# Nanobody design against an Mrr domain protein

The target, a type IV restriction endonuclease Mrr domain-containing protein, presents a site of mixed chemistry. Its helices carry aliphatic and aromatic side chains alongside charged and polar ones, and its loops add methionine, tyrosine, leucine and histidine. A binder has to cover the nonpolar surface without cutting the polar groups off from water or a hydrogen-bonding partner.

Target sequence: MDWKEFENLIAKIFELNDFKVEKKVIFKDGKRHEIDLVATRFDKIFCVDCKYWGMGRYKKTSLKKAAEKQVERCLKLKEVRKLKQPVYSVIVTLHEEDLIFYGKTVFVPLSKLNSFLNEFEMYEVEPV

Starting nanobody (VHH): EVQLVESGGGLVQAGGSLRLSCVASGISISNLVLAWYRQPPGNERDWVATIVDDLTIYADSVKGRFTVSRDNAKNTLYLQMNSLEPEDTATYYCWDFINRIWGQGTLVTVSS

Predicted starting complex, target first:
Amino acid sequence: MDWKEFENLIAKIFELNDFKVEKKVIFKDGKRHEIDLVATRFDKIFCVDCKYWGMGRYKKTSLKKAAEKQVERCLKLKEVRKLKQPVYSVIVTLHEEDLIFYGKTVFVPLSKLNSFLNEFEMYEVEPV
Amino acid sequence: EVQLVESGGGLVQAGGSLRLSCVASGISISNLVLAWYRQPPGNERDWVATIVDDLTIYADSVKGRFTVSRDNAKNTLYLQMNSLEPEDTATYYCWDFINRIWGQGTLVTVSS
Repeated sequence: MDWKEFENLIAKIFELNDFKVEKKVIFKDGKRHEIDLVATRFDKIFCVDCKYWGMGRYKKTSLKKAAEKQVERCLKLKEVRKLKQPVYSVIVTLHEEDLIFYGKTVFVPLSKLNSFLNEFEMYEVEPV
Repeated sequence: EVQLVESGGGLVQAGGSLRLSCVASGISISNLVLAWYRQPPGNERDWVATIVDDLTIYADSVKGRFTVSRDNAKNTLYLQMNSLEPEDTATYYCWDFINRIWGQGTLVTVSS
């Protein structure tokens, strides 16, 4: 099972939660930006980064960098596309056991992604 | 050491049913991402179904006929196969996305 199959499973979970999913979203704001998945529904949008490699050895600074980078991508997409729905910064991980919240980014284990989406309003996650 | 062992394959008539088992050892299946794949004779492995979190997902070709489930107490993944067709003939494998481990496979033969 390769990285594409990991990404496809994530996309499928979003689709089963009534999102339309775009893969490998590339756009420019003077610089080139790339987002692994953009999941759009009538009420909200997720910008998703897919972390297939293990994150269980993350240093605190690496988590901070990843979270801040994903927020930046989300903000740039929101501006370029003039998105009206709330936009959320998410990183889906393969090896982590629990949700990790850092600033406006949520790190969500693949094994908990469907539950997270179904219970999303309970977490009061702040949009970017 | 994490291992997956499939069983329950065999010969069955078209329209029949089989239940496959995949027993995990060395790890609890409760938080794993697990899948069934099948390899028809002379072909590549095809995805059949995935269980992740509280969600089960099926390939279109088996939807409505196959049901995946798990029993955490027995550390076992199941595939209930109903309304079997000759095209379902394959070696069936369980797959662990997290540890990247295949089982040895169990052969299912559906005769017409």

All structures and outcomes here are computed rather than measured, with each mutation's effect inferred from how a predictive model rates the interface. Numbering runs sequentially along each chain and follows no antibody scheme. Target residues are labelled as such, and all others belong to the binder. Each variant is made from, and compared with, the best design so far, called the template.

## CDR1 and CDR2 along the helices

The first variant combines T50->A, I57->W and F97->Y, and ranks far below the starting design. In the template, CDR2 residue T50 lies against target L9, I57 against target K12 and L16, and CDR3 residue F97 against target M1 and L9. The variant cannot be placed reliably. Lost packing at 50, added bulk at 57 or a buried hydroxyl at 97 could each be responsible.

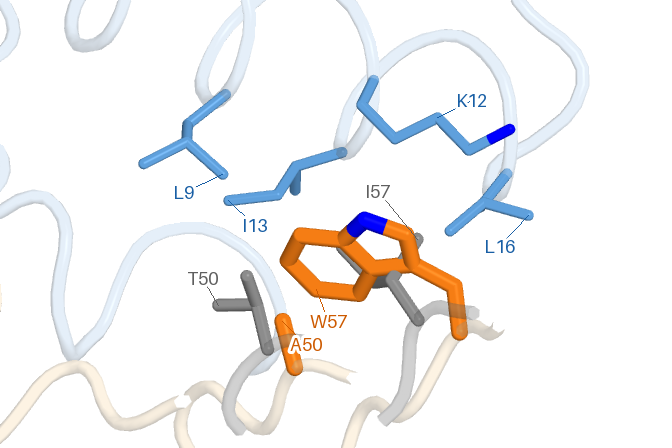
I57->W and T50->A, with old side chains in gray, new ones in orange, and target L9, K12, I13 and L16 in blue. Each close-up shows one of several predicted models, with close polar atoms joined by dashes; some don't hold up in repeat predictions, and the text doesn't count them.

V33->W, alone in CDR1, is predicted to be severely damaging. The valine rests on target L110 and S111, whereas the tryptophan variant has no dependable binding mode. An indole is probably too large for this space.

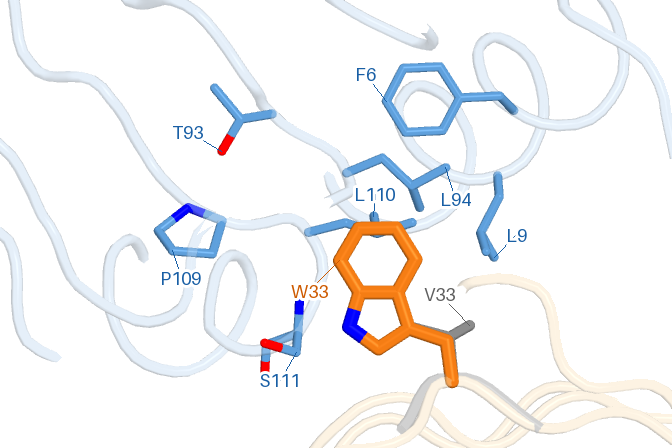
V33->W, with the variant laid onto the earlier design's pose, near target F6, L9, L94, L110 and S111.

Together, I29->L, V33->I and I57->V are predicted to be tolerated, with no gain, so the template stays. Neither side chain at CDR1 position 29 makes lasting contact. I33 keeps target L110 and S111, while V57 keeps target K12 and L16 and adds target L9. These helical surfaces seem to accept small aliphatic exchanges.

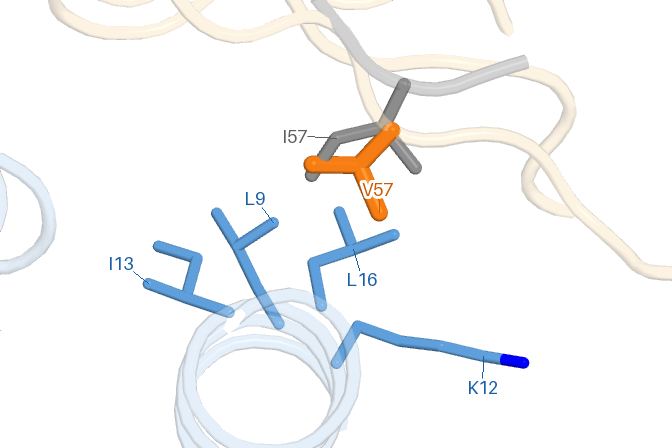
I57->V beside target L9, K12, I13 and L16.

## CDR3, the target's N-terminus and neighbouring surfaces

F97->W ranks higher and becomes the template. Where phenylalanine meets target M1 and L9, tryptophan also reaches target E5, F6 and Y52. The broader ring plausibly fills the space between the first helix and the neighbouring loop. Elsewhere, R100 gains a hydrogen bond to the backbone of target G54, and framework W102 settles against target M1. D53 loses its hydrogen bond to the backbone of target S115, and D54 its bond to target N114.

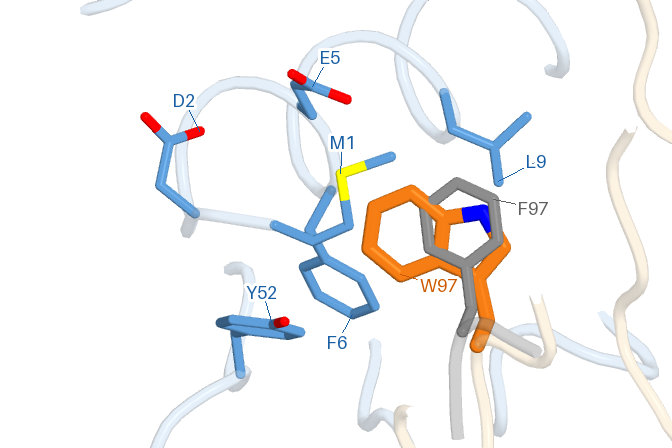
F97->W among target M1, D2, E5, F6, L9 and Y52.

With L55->Y, W95->F and I98->T, the design ranks much lower. In the template, L55 in CDR2 contacts target I13, L16 and N114. In CDR3, W95 covers target M1 and I98 grazes target L94 and H95. The variant's placement is too uncertain to show which mutation does the harm.

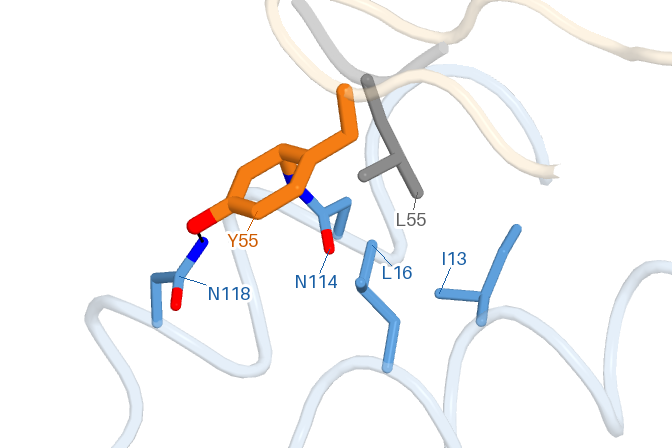
L55->Y with target I13, L16, N114 and N118.

The pair W95->Y and W97->V is predicted to be strongly damaging. Y95 still lies on target M1 and adds a hydrogen bond to its backbone, but V97 retains only target M1, giving up target E5, F6, L9 and Y52. Framework W47 leaves target K12, W102 leaves target M1, and R100 loses its bond to target G54. Removal of the large ring at 97 is the likeliest cause, although it is not isolated here.

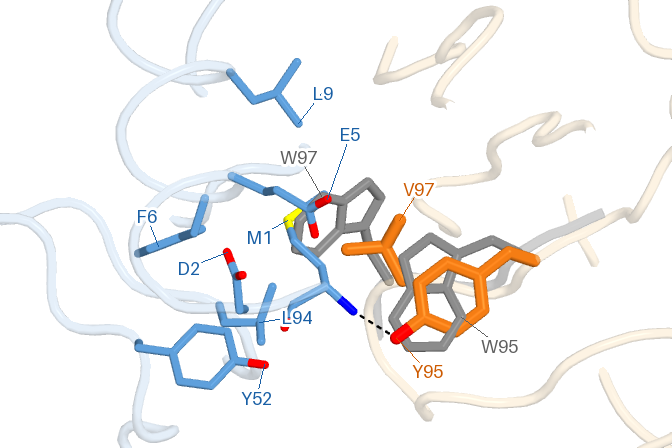
W97->V and W95->Y with target M1, E5, F6, L9, Y52 and L94.

The pair V33->I and R100->S is predicted to be advantageous, and both are carried forward. I33 sits on target L110 and S111 as valine does. R100 in CDR3 bonds to the backbone of target Y52 and G54 and leans on target Y52 and M55, whereas serine only brushes the latter pair. W97 also loses target L9. The contacts do not explain the gain, but the arginine's hydrogen bonds appear dispensable.

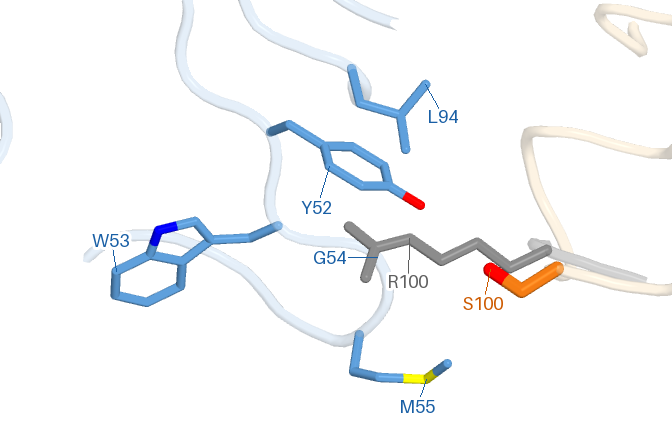
R100->S near target Y52, W53, G54, M55 and L94.

A variant carrying L32->S, I33->V and W97->E ranks far lower. The nanobody is modelled in a different pose. Position 97 leaves target M1, E5, F6 and Y52 for target S111 and N114, hydrogen bonding to the backbone of target L113 and N114. Position 33 moves from target L110 and S111 to faint contact with target L9, I13 and L16, while CDR1 position 32 stays unengaged. Since valine at 33 serves in earlier templates, a charge in place of the indole is the main suspect.

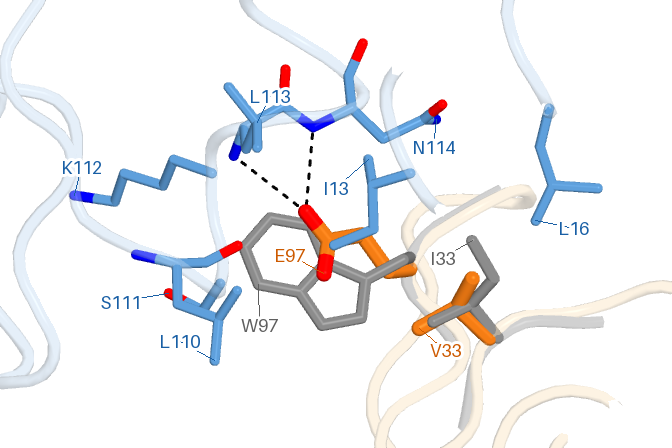
W97->E and I33->V, with the old binder laid onto the new pose, near target I13, L16, L110, S111, L113 and N114.

## The target's L94–H95 loop and S111 helix

V52->R, I57->V and I98->R are together predicted to be very damaging. The template sets CDR2 residue V52 against target S111, I57 against target K12, I13 and L16, and I98 at the edge of target L94 and H95. No trustworthy complex emerges for the variant. V57 is tolerated in an earlier combination, which suggests that one or both long, charged arginines fit poorly.

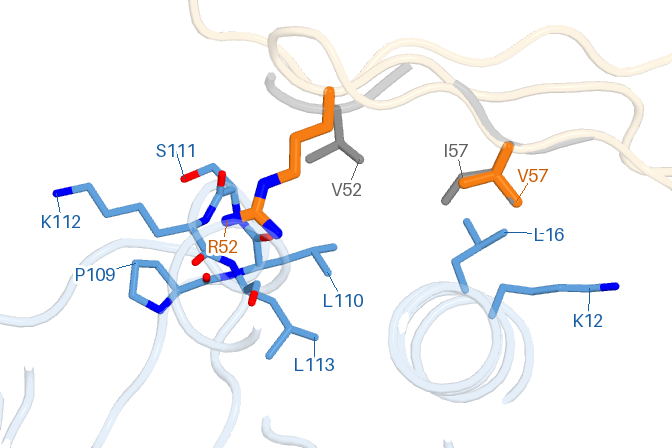
I57->V and V52->R, with the variant laid onto the earlier design's pose, near target K12, L16 and P109 through L113.

I98->N leaves the ranking essentially unchanged and is not kept. Isoleucine skims target L94 and H95, and asparagine only target H95. So slight a contact probably costs little when it turns polar.

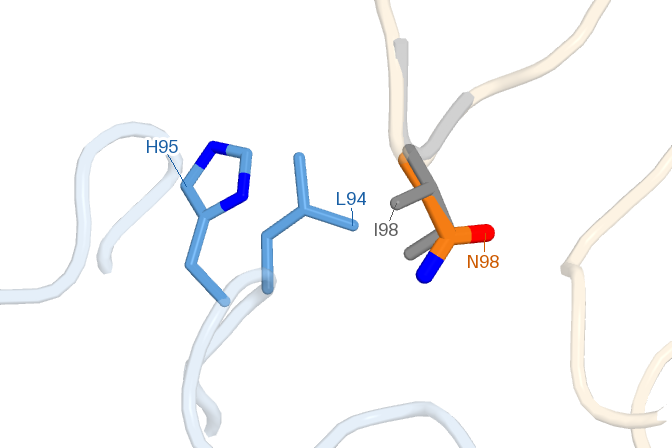
I98->N beside target L94 and H95.

Combining I29->L with I98->N is predicted to be neutral too, and the template stands. Position 29 still has no stable partner, and N98, like isoleucine, lightly touches target L94 and H95. Neither isoleucine appears to contribute much.

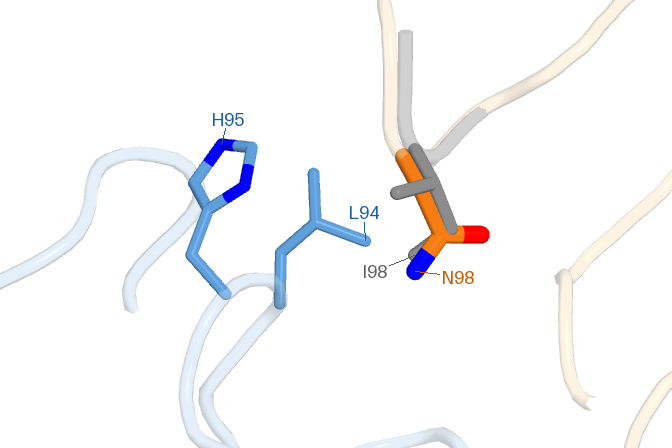
I98->N in the double mutant, with target L94 and H95.

The variant with I29->L, L32->D and D53->N ranks higher and takes over as the template. Positions 29 and 32 make no persistent contact before or after. In CDR2, D53 by now only just reaches target S111, whereas N53 hydrogen bonds to its backbone. An amide can donate to a backbone carbonyl as a carboxylate cannot, which may explain the gain, though an indirect effect from CDR1 remains possible.

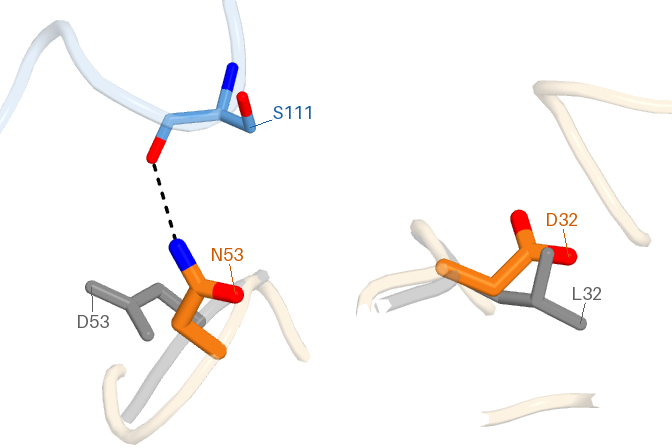
D53->N and L32->D, shown with target S111.

## Across the CDRs, from target M1 to target N114

N31->S with W97->F ranks far below the template. CDR1 position 31 is unengaged in both designs. W97 at this stage spans target M1, E5, F6, L9, Y52 and L94, while F97 holds only target M1 and L9. Closer contact between I98 and target L94 does not compensate. This mirrors the earlier single mutation and suggests that the ring's size matters, beyond its being aromatic.

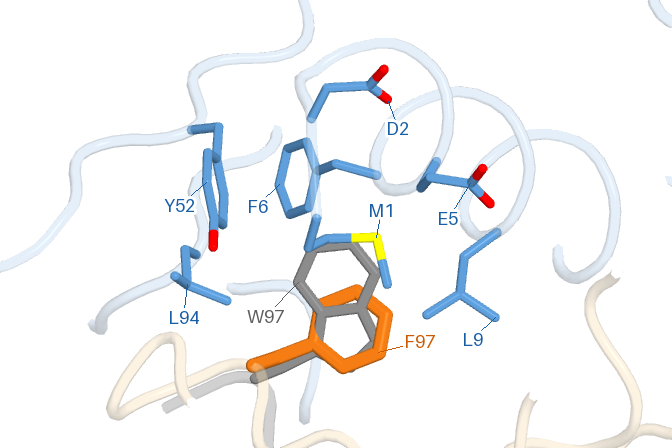
W97->F among target M1, E5, F6, L9, Y52 and L94.

For T50->F, L55->W and W97->F together, the prediction is heavily damaging. The template has T50 on target L9, L55 on target L16 and N114, and W97 in its broad site, but the variant has no reliable orientation. Losing the indole could be enough, and the larger CDR2 rings may also crowd the helices.

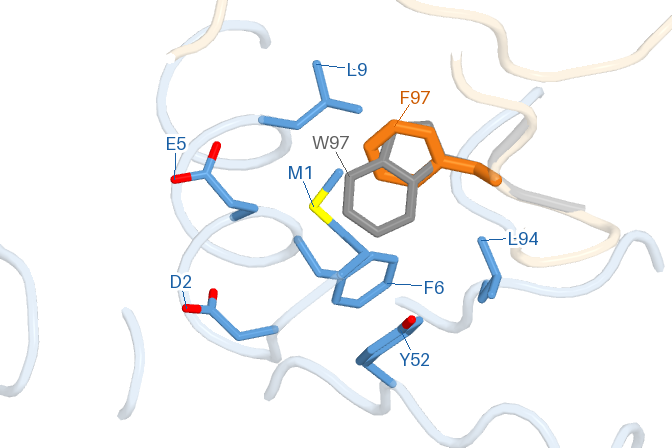
W97->F, with the variant laid onto the earlier design's pose, among target M1, E5, F6, L9, Y52 and L94.

The set I33->R, L55->G and W95->I ranks much lower. In the template, I33 meets target L110 and S111, L55 meets target L16 and N114, and W95 meets target M1. The new contacts cannot be assigned with confidence. Arginine brings charge to a seemingly tight spot, and the other mutations remove nonpolar surface, so any could contribute.

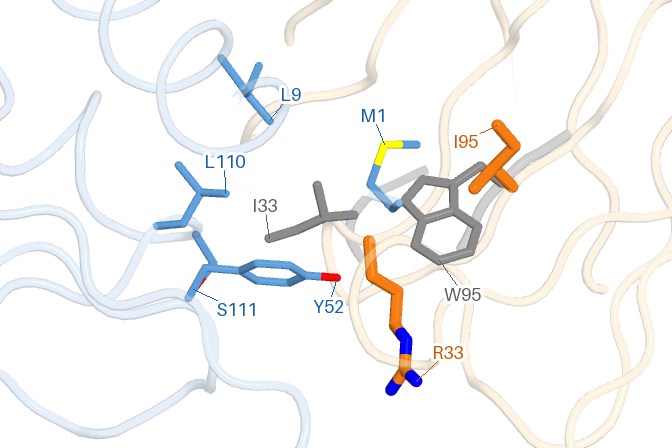
I33->R and W95->I, with the variant laid onto the earlier design's pose, near target M1, L9, Y52, L110 and S111.

The set V52->I, I98->Y and N99->K is predicted to be advantageous and is retained. I52 keeps target S111 and extends to target L110. Y98 lies against target L94 and H95, which isoleucine merely grazes, and CDR3 position 99 has no lasting contact either way. Fuller packing at 52, 98 or both is the likely reason.

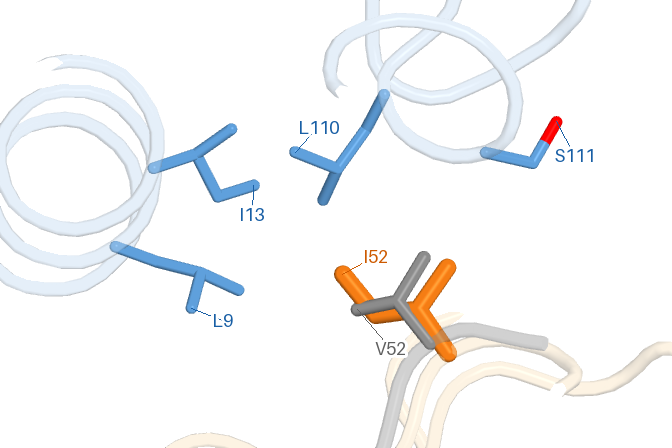
V52->I with target L9, I13, L110 and S111.

## The whole interface

That last variant is the best overall. It ranks far above the starting design, and its interface is predicted with confidence. It carries I29->L, L32->D, V33->I, V52->I, D53->N, F97->W, I98->Y, N99->K and R100->S.

Final sequence: EVQLVESGGGLVQAGGSLRLSCVASGISLSNDILAWYRQPPGNERDWVATIINDLTIYADSVKGRFTVSRDNAKNTLYLQMNSLEPEDTATYYCWDWYKSIWGQGTLVTVSS

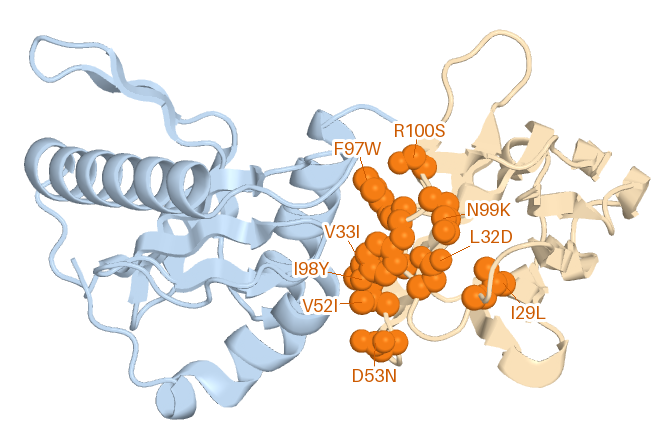
The final complex, with the target in pale blue, the binder in pale orange and side chains that differ from the start as orange spheres.

Above all, the predictions favor tryptophan at 97, bridging the target's N-terminal region and target Y52 and L94. It is the only gain isolated by a single mutation. W95 and framework W102 and Y37 surround target M1, and Y37 also hydrogen bonds to target E5. Framework W47 and D60 meet target K12 through packing and a salt bridge, respectively, though these framework roles are untested by mutation.

Along the helices, the predictions favor moderate, mostly aliphatic side chains: isoleucine at 33 and 52 against target L110 and S111, with T50, L55 and I57 retained. An amide at 53 and tyrosine at 98 also look useful, on evidence from combined mutations. Positions 29, 31, 32 and 99 offer no regular contact, and 100 can be small.

The clearest things to avoid are tryptophan at 33 and a smaller or charged residue at 97. Arginine at 33, 52 or 98, aromatics at 50, 55 or 57, and replacements for W95 occur only in poorly ranked combinations, so the predictions disfavor them with less certainty.